# Mutating an antibody Fv against a DUF2750 domain-containing protein

Target, a DUF2750 domain-containing protein from Pseudomonadota: MSAHPKKIENVLRLDAQSRCEYFLRKVADSEVVWSLFDQGWATASAGATTVVPFWPEEAFATLCATDQWQGFRPKAIALEDFLERWLPGMANDQRSCAVFAAPSDRGTLMSPMDLEKSIRREREQYE

Starting Fv: VH: QVQLQQSGPRLVRPSQTLSLTCAISGDSVSSTLVLWSWIRQSPSRGLEWLGRTRYYSRWRNDYAVSVKSRITVNPDTSRNQFTLQLNSVTPEDTALYYCARNDDNPFRAPVFYWGQGTLVTVSS VL: QSALTQPASVSGSPGQSITISCTGTSSDVESLGYVSWYQQHPDKAPKVLLYDVSKRASGVSSRFSGSKSGNTASLTISGLQAEDQADYHCSSLTDDFLIVFGGGTKLTVL

Predicted starting complex, target first:
Amino acid sequence: MSAHPKKIENVLRLDAQSRCEYFLRKVADSEVVWSLFDQGWATASAGATTVVPFWPEEAFATLCATDQWQGFRPKAIALEDFLERWLPGMANDQRSCAVFAAPSDRGTLMSPMDLEKSIRREREQYE
Amino acid sequence: QVQLQQSGPRLVRPSQTLSLTCAISGDSVSSTLVLWSWIRQSPSRGLEWLGRTRYYSRWRNDYAVSVKSRITVNPDTSRNQFTLQLNSVTPEDTALYYCARNDDNPFRAPVFYWGQGTLVTVSS
Amino acid sequence: QSALTQPASVSGSPGQSITISCTGTSSDVESLGYVSWYQQHPDKAPKVLLYDVSKRASGVSSRFSGSKSGNTASLTISGLQAEDQADYHCSSLTDDFLIVFGGGTKLTVL
């Protein structure tokens, strides 16, 4: 569901590394990952690499539906599917993840395998 | 060279269970990022995807809403095959049944590789 | 009701071009994305022609082309030949990654 407006402002002021840490904690807890969709999933380029963006909450994905992603809508991905299907498939296709982009920057670029490892490590810390 | 070979009865009485088998060669039913589906075709309904099984750390199944209450798709790793079980059949379940394989990728259209098809008639 | 709507039949003469449409019509396919097209001759399994809207499968003639505009995908067959007479099916994914097919289109070459 939507986040409190003041919380959104405070989280967006974090630097990319801190937002990545926020992403890992939030996704491990909520078990949902968000991206953007319009006739296909949102992508971008980083050199020759295709990059797929991911957000910890719907509200943050919505705020980034601008410019090349104008008209895209946020769409939820269950964490189990993300870990089991998305990240391995993206690794096989040599794609990268943009973790928690903001309107001002593209967030943290991570390989799918590094992102999977980081999320699984985060989940273990709360067992 | 993946090959799918279907087997099973061609006549089933109403209210009984339709059971079909799809034997796989050139791949494993437990391969990750692969979907194993049953699809049927009739003159009145065209092609109709029924459901699938997939393996990634554990077995998962997805079923079409229209048959969800009656369908089971079961993998069998020891025989490298998967089966369709459709309960409580009626004459409207008369169709040509296919098993099919496609890669599991959210960024691509489904591309099916089909078995040979088995015409199943449901009648008294 | 099918989530993808195709015309039931189309016809054309040898040498002509025809187009078969496939339109997403349910809330499960609000934004028609990744589309495949299959050709099916009598008594045979469907065979993939196009995937990802416009990419031809290996060995498929350049006479077959695909496009998409809005929530409608189109298969165009140019230079119709007698052997193009077949059923044509579109396929896509729902928002939950389940498989849907169009109702199929019977192409008659006169």

H: and L: mark heavy- and light-chain residues, numbered sequentially rather than by an antibody scheme; unprefixed residues belong to the target. All structures and binding effects here were computed, not measured.

The heavy chain faced the target's helical surface from Glu80 to Asp93, with CDR-H3 reaching Trp41, Val52, Trp86 and Met90. The light chain covered the Asp38–Trp41 loop, Arg73 and Lys75.

## Mutant 1: L:Gly33Asn

L:Gly33, in CDR-L1, only grazed Gln39. Asparagine brought a predicted gain and became the running best. It lay against Gln39 and Gly40 and made a backbone-to-backbone hydrogen bond with Gln39. Closer loop contact apparently outweighed losing the H:Arg54–Asp81 salt bridge and a hydrogen bond from L:Ser31.

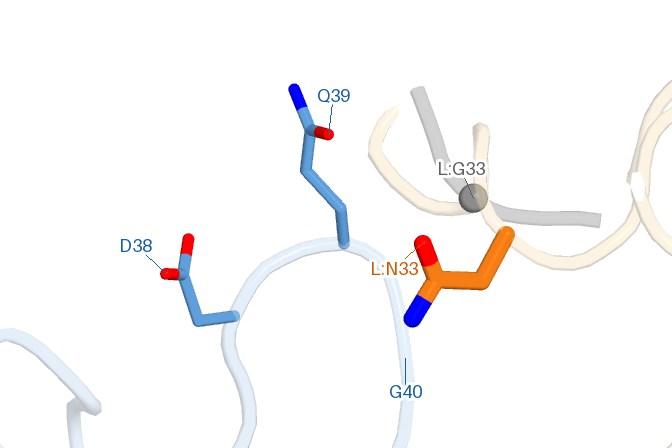
L:Gly33Asn beside Asp38, Gln39 and Gly40, with the old residue gray, the new orange and the target's blue. Here and below, any dashes link polar atoms that lie close in one sampled model; the text goes by what most predictions agree on, which may be fewer bonds.

## Mutant 2: H:Arg54Phe

H:Arg54, in CDR-H2, sat near the likewise positive Arg85. Replacing it caused a large predicted loss. Phenylalanine found no lasting contact, and H:Arg60 let go of Glu80. In this version of the loop, disturbing a neighbor may have cost more than relieving repulsion saved.

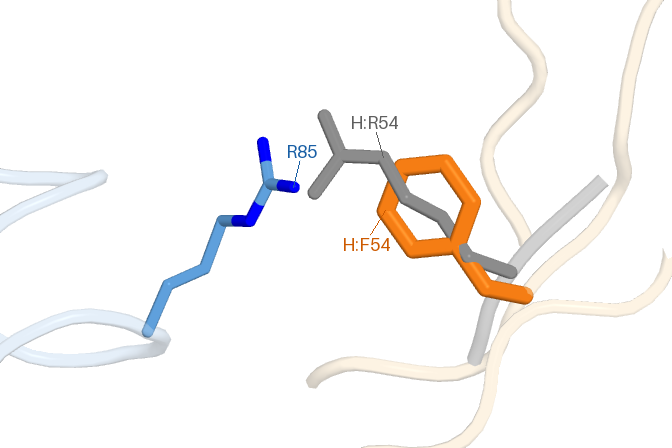
H:Arg54Phe with Arg85.

## Mutant 3: L:Glu30Ser and L:Ser31Tyr

In CDR-L1, L:Glu30 formed a salt bridge with Arg73, while L:Ser31 brushed Phe37 and Gln39. The pair gave a predicted gain and was carried forward. Both new residues rested on Phe37, the tyrosine also reached Trp41, and L:Leu32 and L:Asn71 engaged Gln39. Covering aromatic surface plausibly repaid the missing salt bridge.

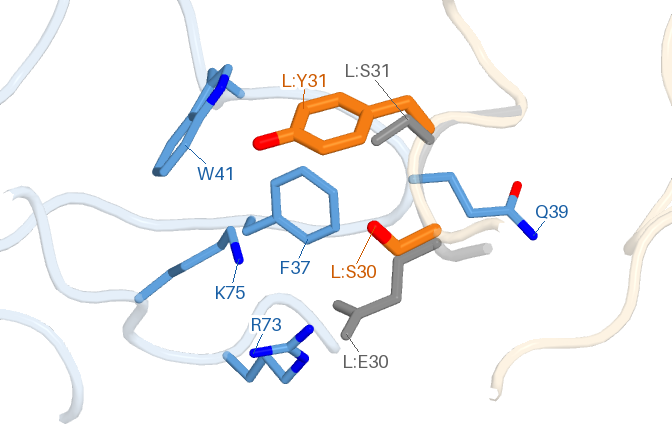
L:Glu30Ser and L:Ser31Tyr with Phe37, Gln39, Trp41 and Arg73.

## Mutant 4: H:Arg108Gln

H:Arg108, in CDR-H3, paired with Asp93 but also lay near Arg95. Predicted binding was about unchanged, so the running best stayed. Glutamine held no steady contact; removing an attraction and a repulsion together may have balanced out.

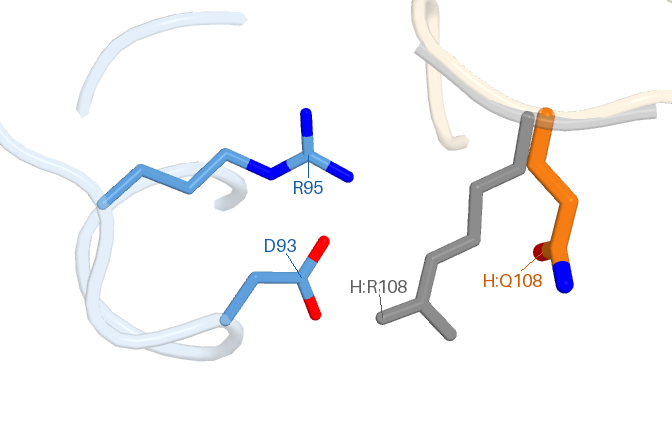
H:Arg108Gln with Asp93 and Arg95.

## Mutant 5: H:Arg108Lys and L:Tyr34Asn

H:Arg108 bridged to Asp93, and L:Tyr34 in CDR-L1 covered Gly40 and Trp41, hydrogen-bonding to the latter's backbone. A large predicted loss followed. The Fv could not be placed reliably, leaving its new contacts unknown. Since position 108 had tolerated glutamine, losing the tyrosine was the likelier cause, though it was not tested alone.

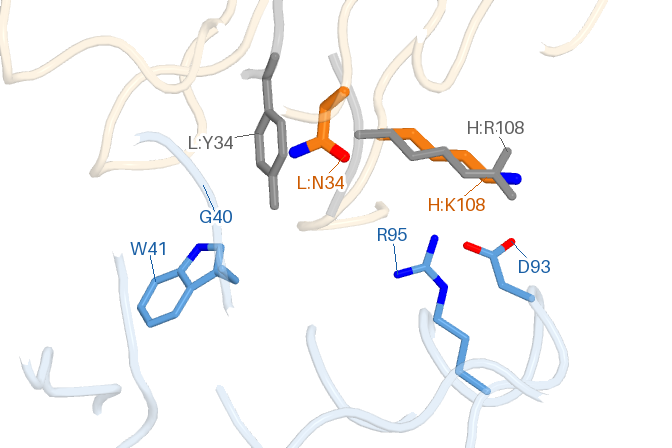
H:Arg108Lys and L:Tyr34Asn with Gly40, Trp41, Asp93 and Arg95.

## Mutant 6: L:Ser30Gly and L:Tyr31Glu

Both old residues touched Phe37, and L:Tyr31 also met Trp41. The predicted loss was large, and the binding orientation uncertain. Glutamate may have suited the aromatic patch poorly, and glycine may have loosened the loop.

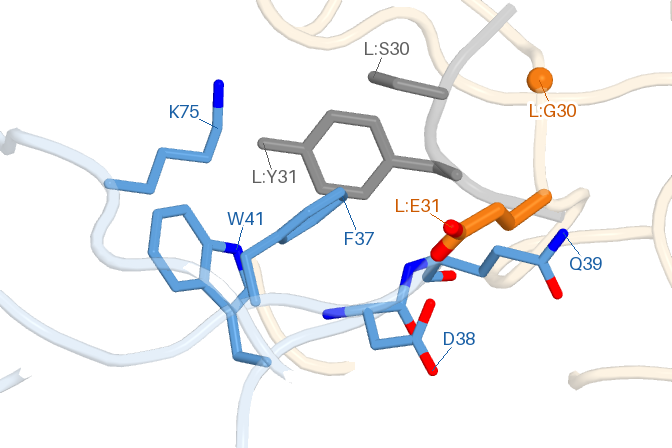
L:Ser30Gly and L:Tyr31Glu, overlaid on the earlier design's pose, with Phe37 and Trp41.

## Mutant 7: H:Leu33Asp

H:Leu33, in CDR-H1, leaned on Pro88. Aspartate left predicted binding roughly level and was not kept. It skimmed Glu84, Pro88 and Asn92, while H:Asn105 gained a hydrogen bond to the Gly89 backbone and some CDR-L1 contacts disappeared. These shifts may have cancelled.

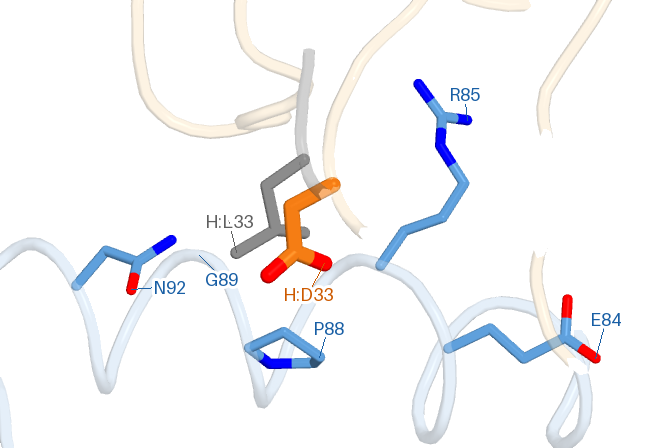
H:Leu33Asp with Glu84, Pro88, Gly89 and Asn92.

## Mutant 8: H:Tyr56Lys and H:Arg60Tyr

In CDR-H2, H:Tyr56 lay over Glu84 and Arg85, and H:Arg60 formed salt bridges with Glu80 and Glu84. This mutant suffered a large predicted loss. Lysine kept the packing and hydrogen-bonded to the Glu84 backbone, but put positive charge beside Arg85; the new tyrosine scarcely reached Glu80. Lost salt bridges and added repulsion probably both contributed.

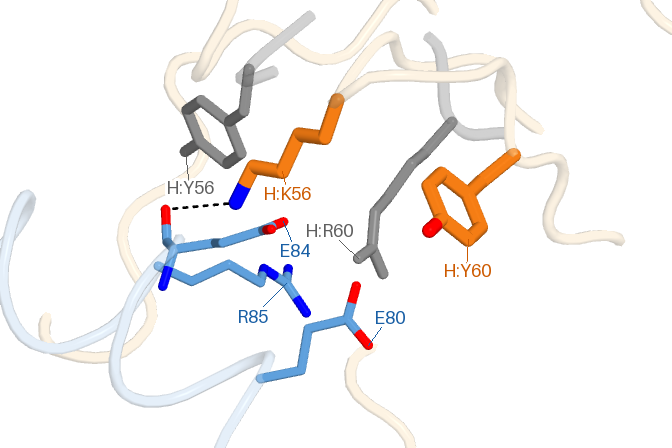
H:Tyr56Lys and H:Arg60Tyr with Glu80, Glu84 and Arg85.

## Mutant 9: H:Arg54Asp and H:Arg108Trp

H:Arg54 neighbored Arg85, while H:Arg108 paired with Asp93 near Arg95. The result was a predicted loss. Neither replacement settled on the target, and H:Arg60 lost its Glu80 bridge. The mutant seemingly surrendered salt bridges without the aspartate supplying one to Arg85.

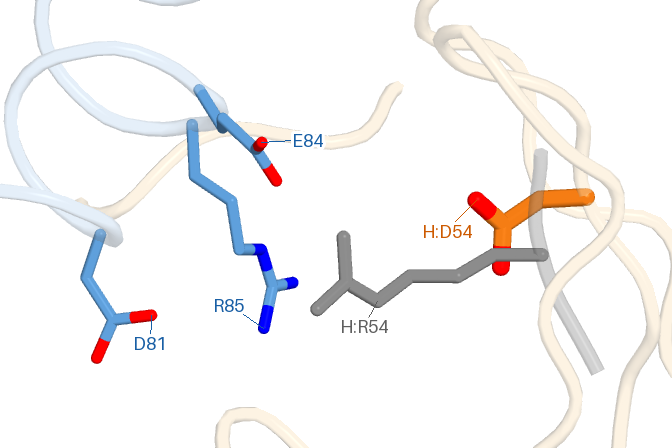
H:Arg54Asp with Asp81, Glu84 and Arg85.

## Mutant 10: H:Asp104Asn and L:Asp95Tyr

Both aspartates made salt bridges: H:Asp104 in CDR-H3 with Arg85, and L:Asp95 in CDR-L3 with Lys75. Replacing them produced a large predicted loss. Asparagine hydrogen-bonded to the Glu84 backbone, while tyrosine lay along Lys75 and hydrogen-bonded to it. These neutral contacts apparently could not replace the charge pairs.

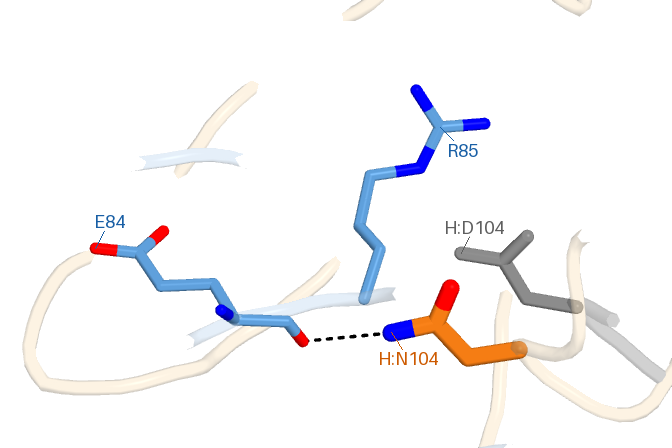
H:Asp104Asn with Glu84 and Arg85.

## Mutant 11: L:Tyr31Ile and L:Asp95Glu

L:Tyr31 spanned Phe37 and Trp41, and L:Asp95 paired with Lys75. Together the mutations gave a predicted loss. Isoleucine retained only Phe37, and glutamate made just glancing contact with Arg73 and Lys75. Side-chain shape and length probably mattered, since keeping the charge did not keep the bridge.

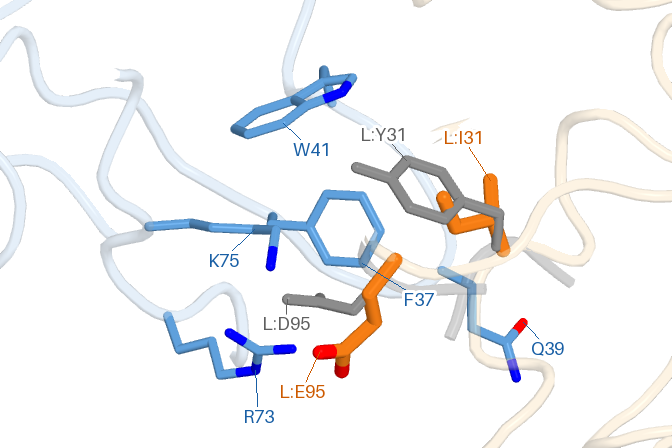
L:Tyr31Ile and L:Asp95Glu with Phe37, Trp41, Arg73 and Lys75.

## Mutant 12: H:Phe107Ile

H:Phe107, in CDR-H3, nestled among Trp41, Val52, Trp86, Met90 and Arg95. The prediction hardly moved, and phenylalanine stayed. Isoleucine touched all but Val52 and added a hydrogen bond from its backbone to Arg95, suggesting that hydrophobic bulk could serve without a ring.

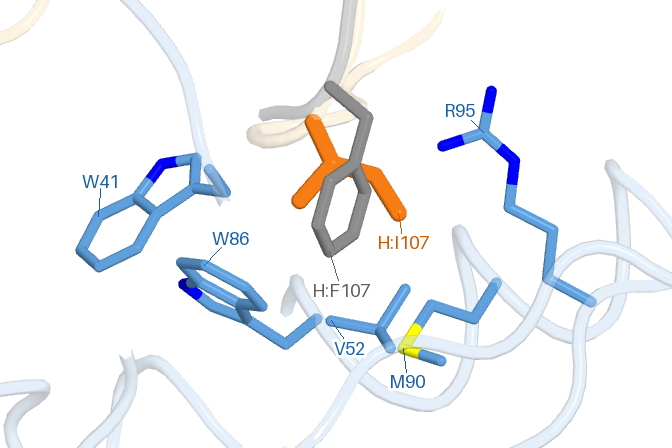
H:Phe107Ile with Trp41, Val52, Trp86, Met90 and Arg95.

## Mutant 13: H:Pro106Ile and L:Tyr34Gly

H:Pro106, in CDR-H3, pressed against Trp86, while L:Tyr34 held Gly40 and Trp41. The outcome was a large predicted loss, with no dependable model of the complex. As in mutant 5, losing the tyrosine was a plausible cause, although replacing proline could also have reshaped CDR-H3.

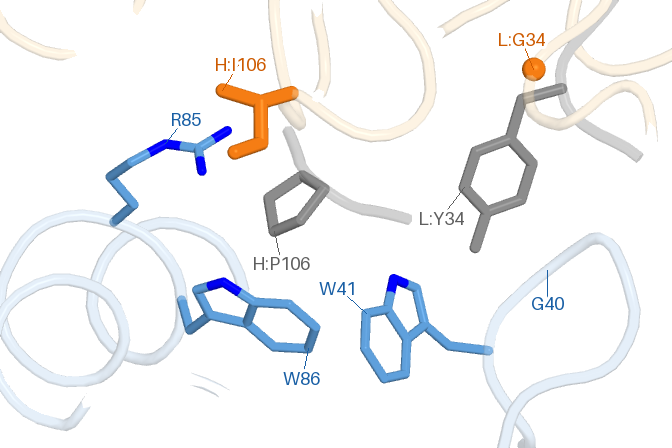
H:Pro106Ile and L:Tyr34Gly, overlaid on the earlier design's pose, with Gly40, Trp41 and Trp86.

## Mutant 14: H:Arg54Phe and H:Tyr56Pro

H:Arg54 still sat near Arg85, and H:Tyr56 covered Glu84 and Arg85. This combination delivered a predicted gain and became the running best. Phenylalanine now lay against Arg85, and proline and H:Ser57 against Glu84, although H:Arg60 lost its Glu80 bridge.

H:Arg54Phe alone had caused a large predicted loss, so proline may have made room for the ring or reshaped the loop. The comparison was imperfect, because CDR-L1 had also changed since then.

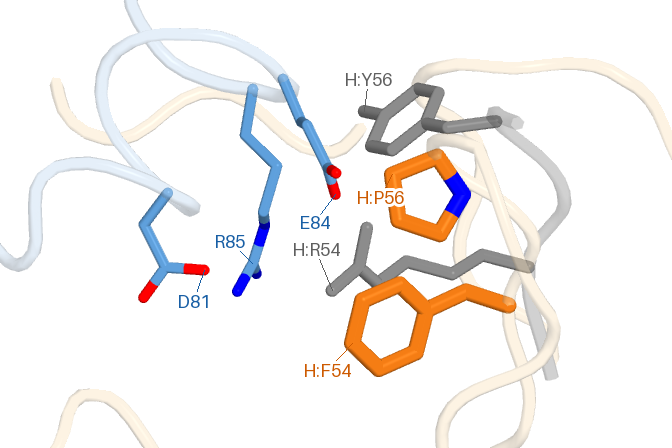
H:Arg54Phe and H:Tyr56Pro with Asp81, Glu84 and Arg85.

## Mutant 15: H:Phe54Gln and H:Pro56Asn

H:Phe54 rested on Arg85 and H:Pro56 on Glu84. Swapping both for amides led to a large predicted loss. Asparagine still met Glu84, but glutamine found no stable partner, and L:Phe97 left Trp41. Losing the ring's packing and proline's rigidity was a likely explanation.

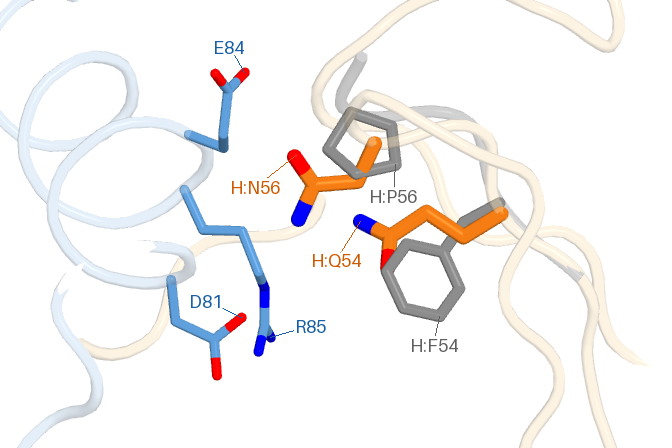
H:Phe54Gln and H:Pro56Asn with Asp81, Glu84 and Arg85.

## Mutant 16: H:Asn105Lys and H:Phe107Glu

In CDR-H3, H:Asn105 hydrogen-bonded to Asp93, and H:Phe107 occupied the hydrophobic cluster. A predicted loss resulted. Lysine gained a salt bridge with Asp93, but glutamate kept only the Trp86 packing and brought negative charge near Asp93. Lost packing and repulsion probably outweighed the new bridge.

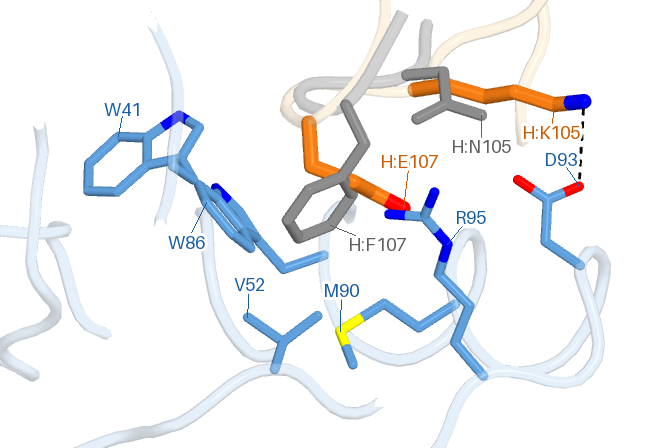
H:Asn105Lys and H:Phe107Glu with Trp41, Trp86, Met90 and Asp93.

## The final design and what the target wants

Mutant 14 was best overall, a large predicted gain over the start with a confidently modelled interface. It carried L:Glu30Ser, L:Ser31Tyr, L:Gly33Asn, H:Arg54Phe and H:Tyr56Pro.

Final Fv: VH: QVQLQQSGPRLVRPSQTLSLTCAISGDSVSSTLVLWSWIRQSPSRGLEWLGRTFYPSRWRNDYAVSVKSRITVNPDTSRNQFTLQLNSVTPEDTALYYCARNDDNPFRAPVFYWGQGTLVTVSS VL: QSALTQPASVSGSPGQSITISCTGTSSDVSYLNYVSWYQQHPDKAPKVLLYDVSKRASGVSSRFSGSKSGNTASLTISGLQAEDQADYHCSSLTDDFLIVFGGGTKLTVL

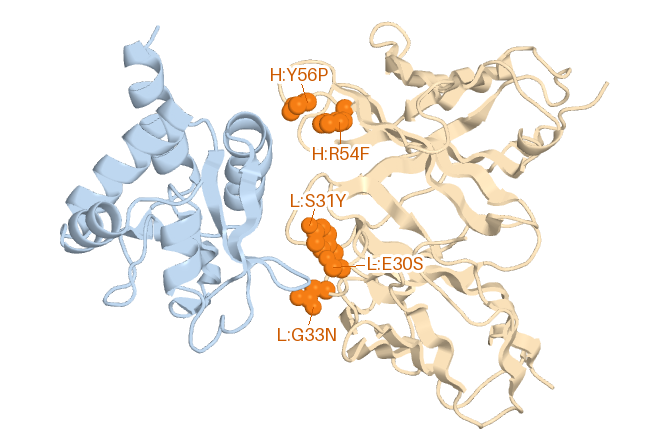
The final complex, with the target pale blue, the Fv pale orange and side chains differing from the start as orange spheres.

Across Phe37–Trp41, the predictions favored close coverage by L:Asn33, L:Tyr34 and the L:Ser30/L:Tyr31 pair. Of these, only the asparagine's effect was isolated.

Along the helix, they favored H:Phe54 together with H:Pro56, and arginine at H:60 facing the acidic residues. Aspartates at H:104 and L:95 suited Arg85 and Lys75. The cluster around Trp86 accepted either hydrophobic residue tried at H:107, phenylalanine or isoleucine, while H:33 and H:108 each tolerated a polar replacement.

The predictions disfavored mutants that shrank L:Tyr34, put glutamate against the aromatic patches, broke those aspartate salt bridges, or introduced H:Phe54 while H:Tyr56 remained.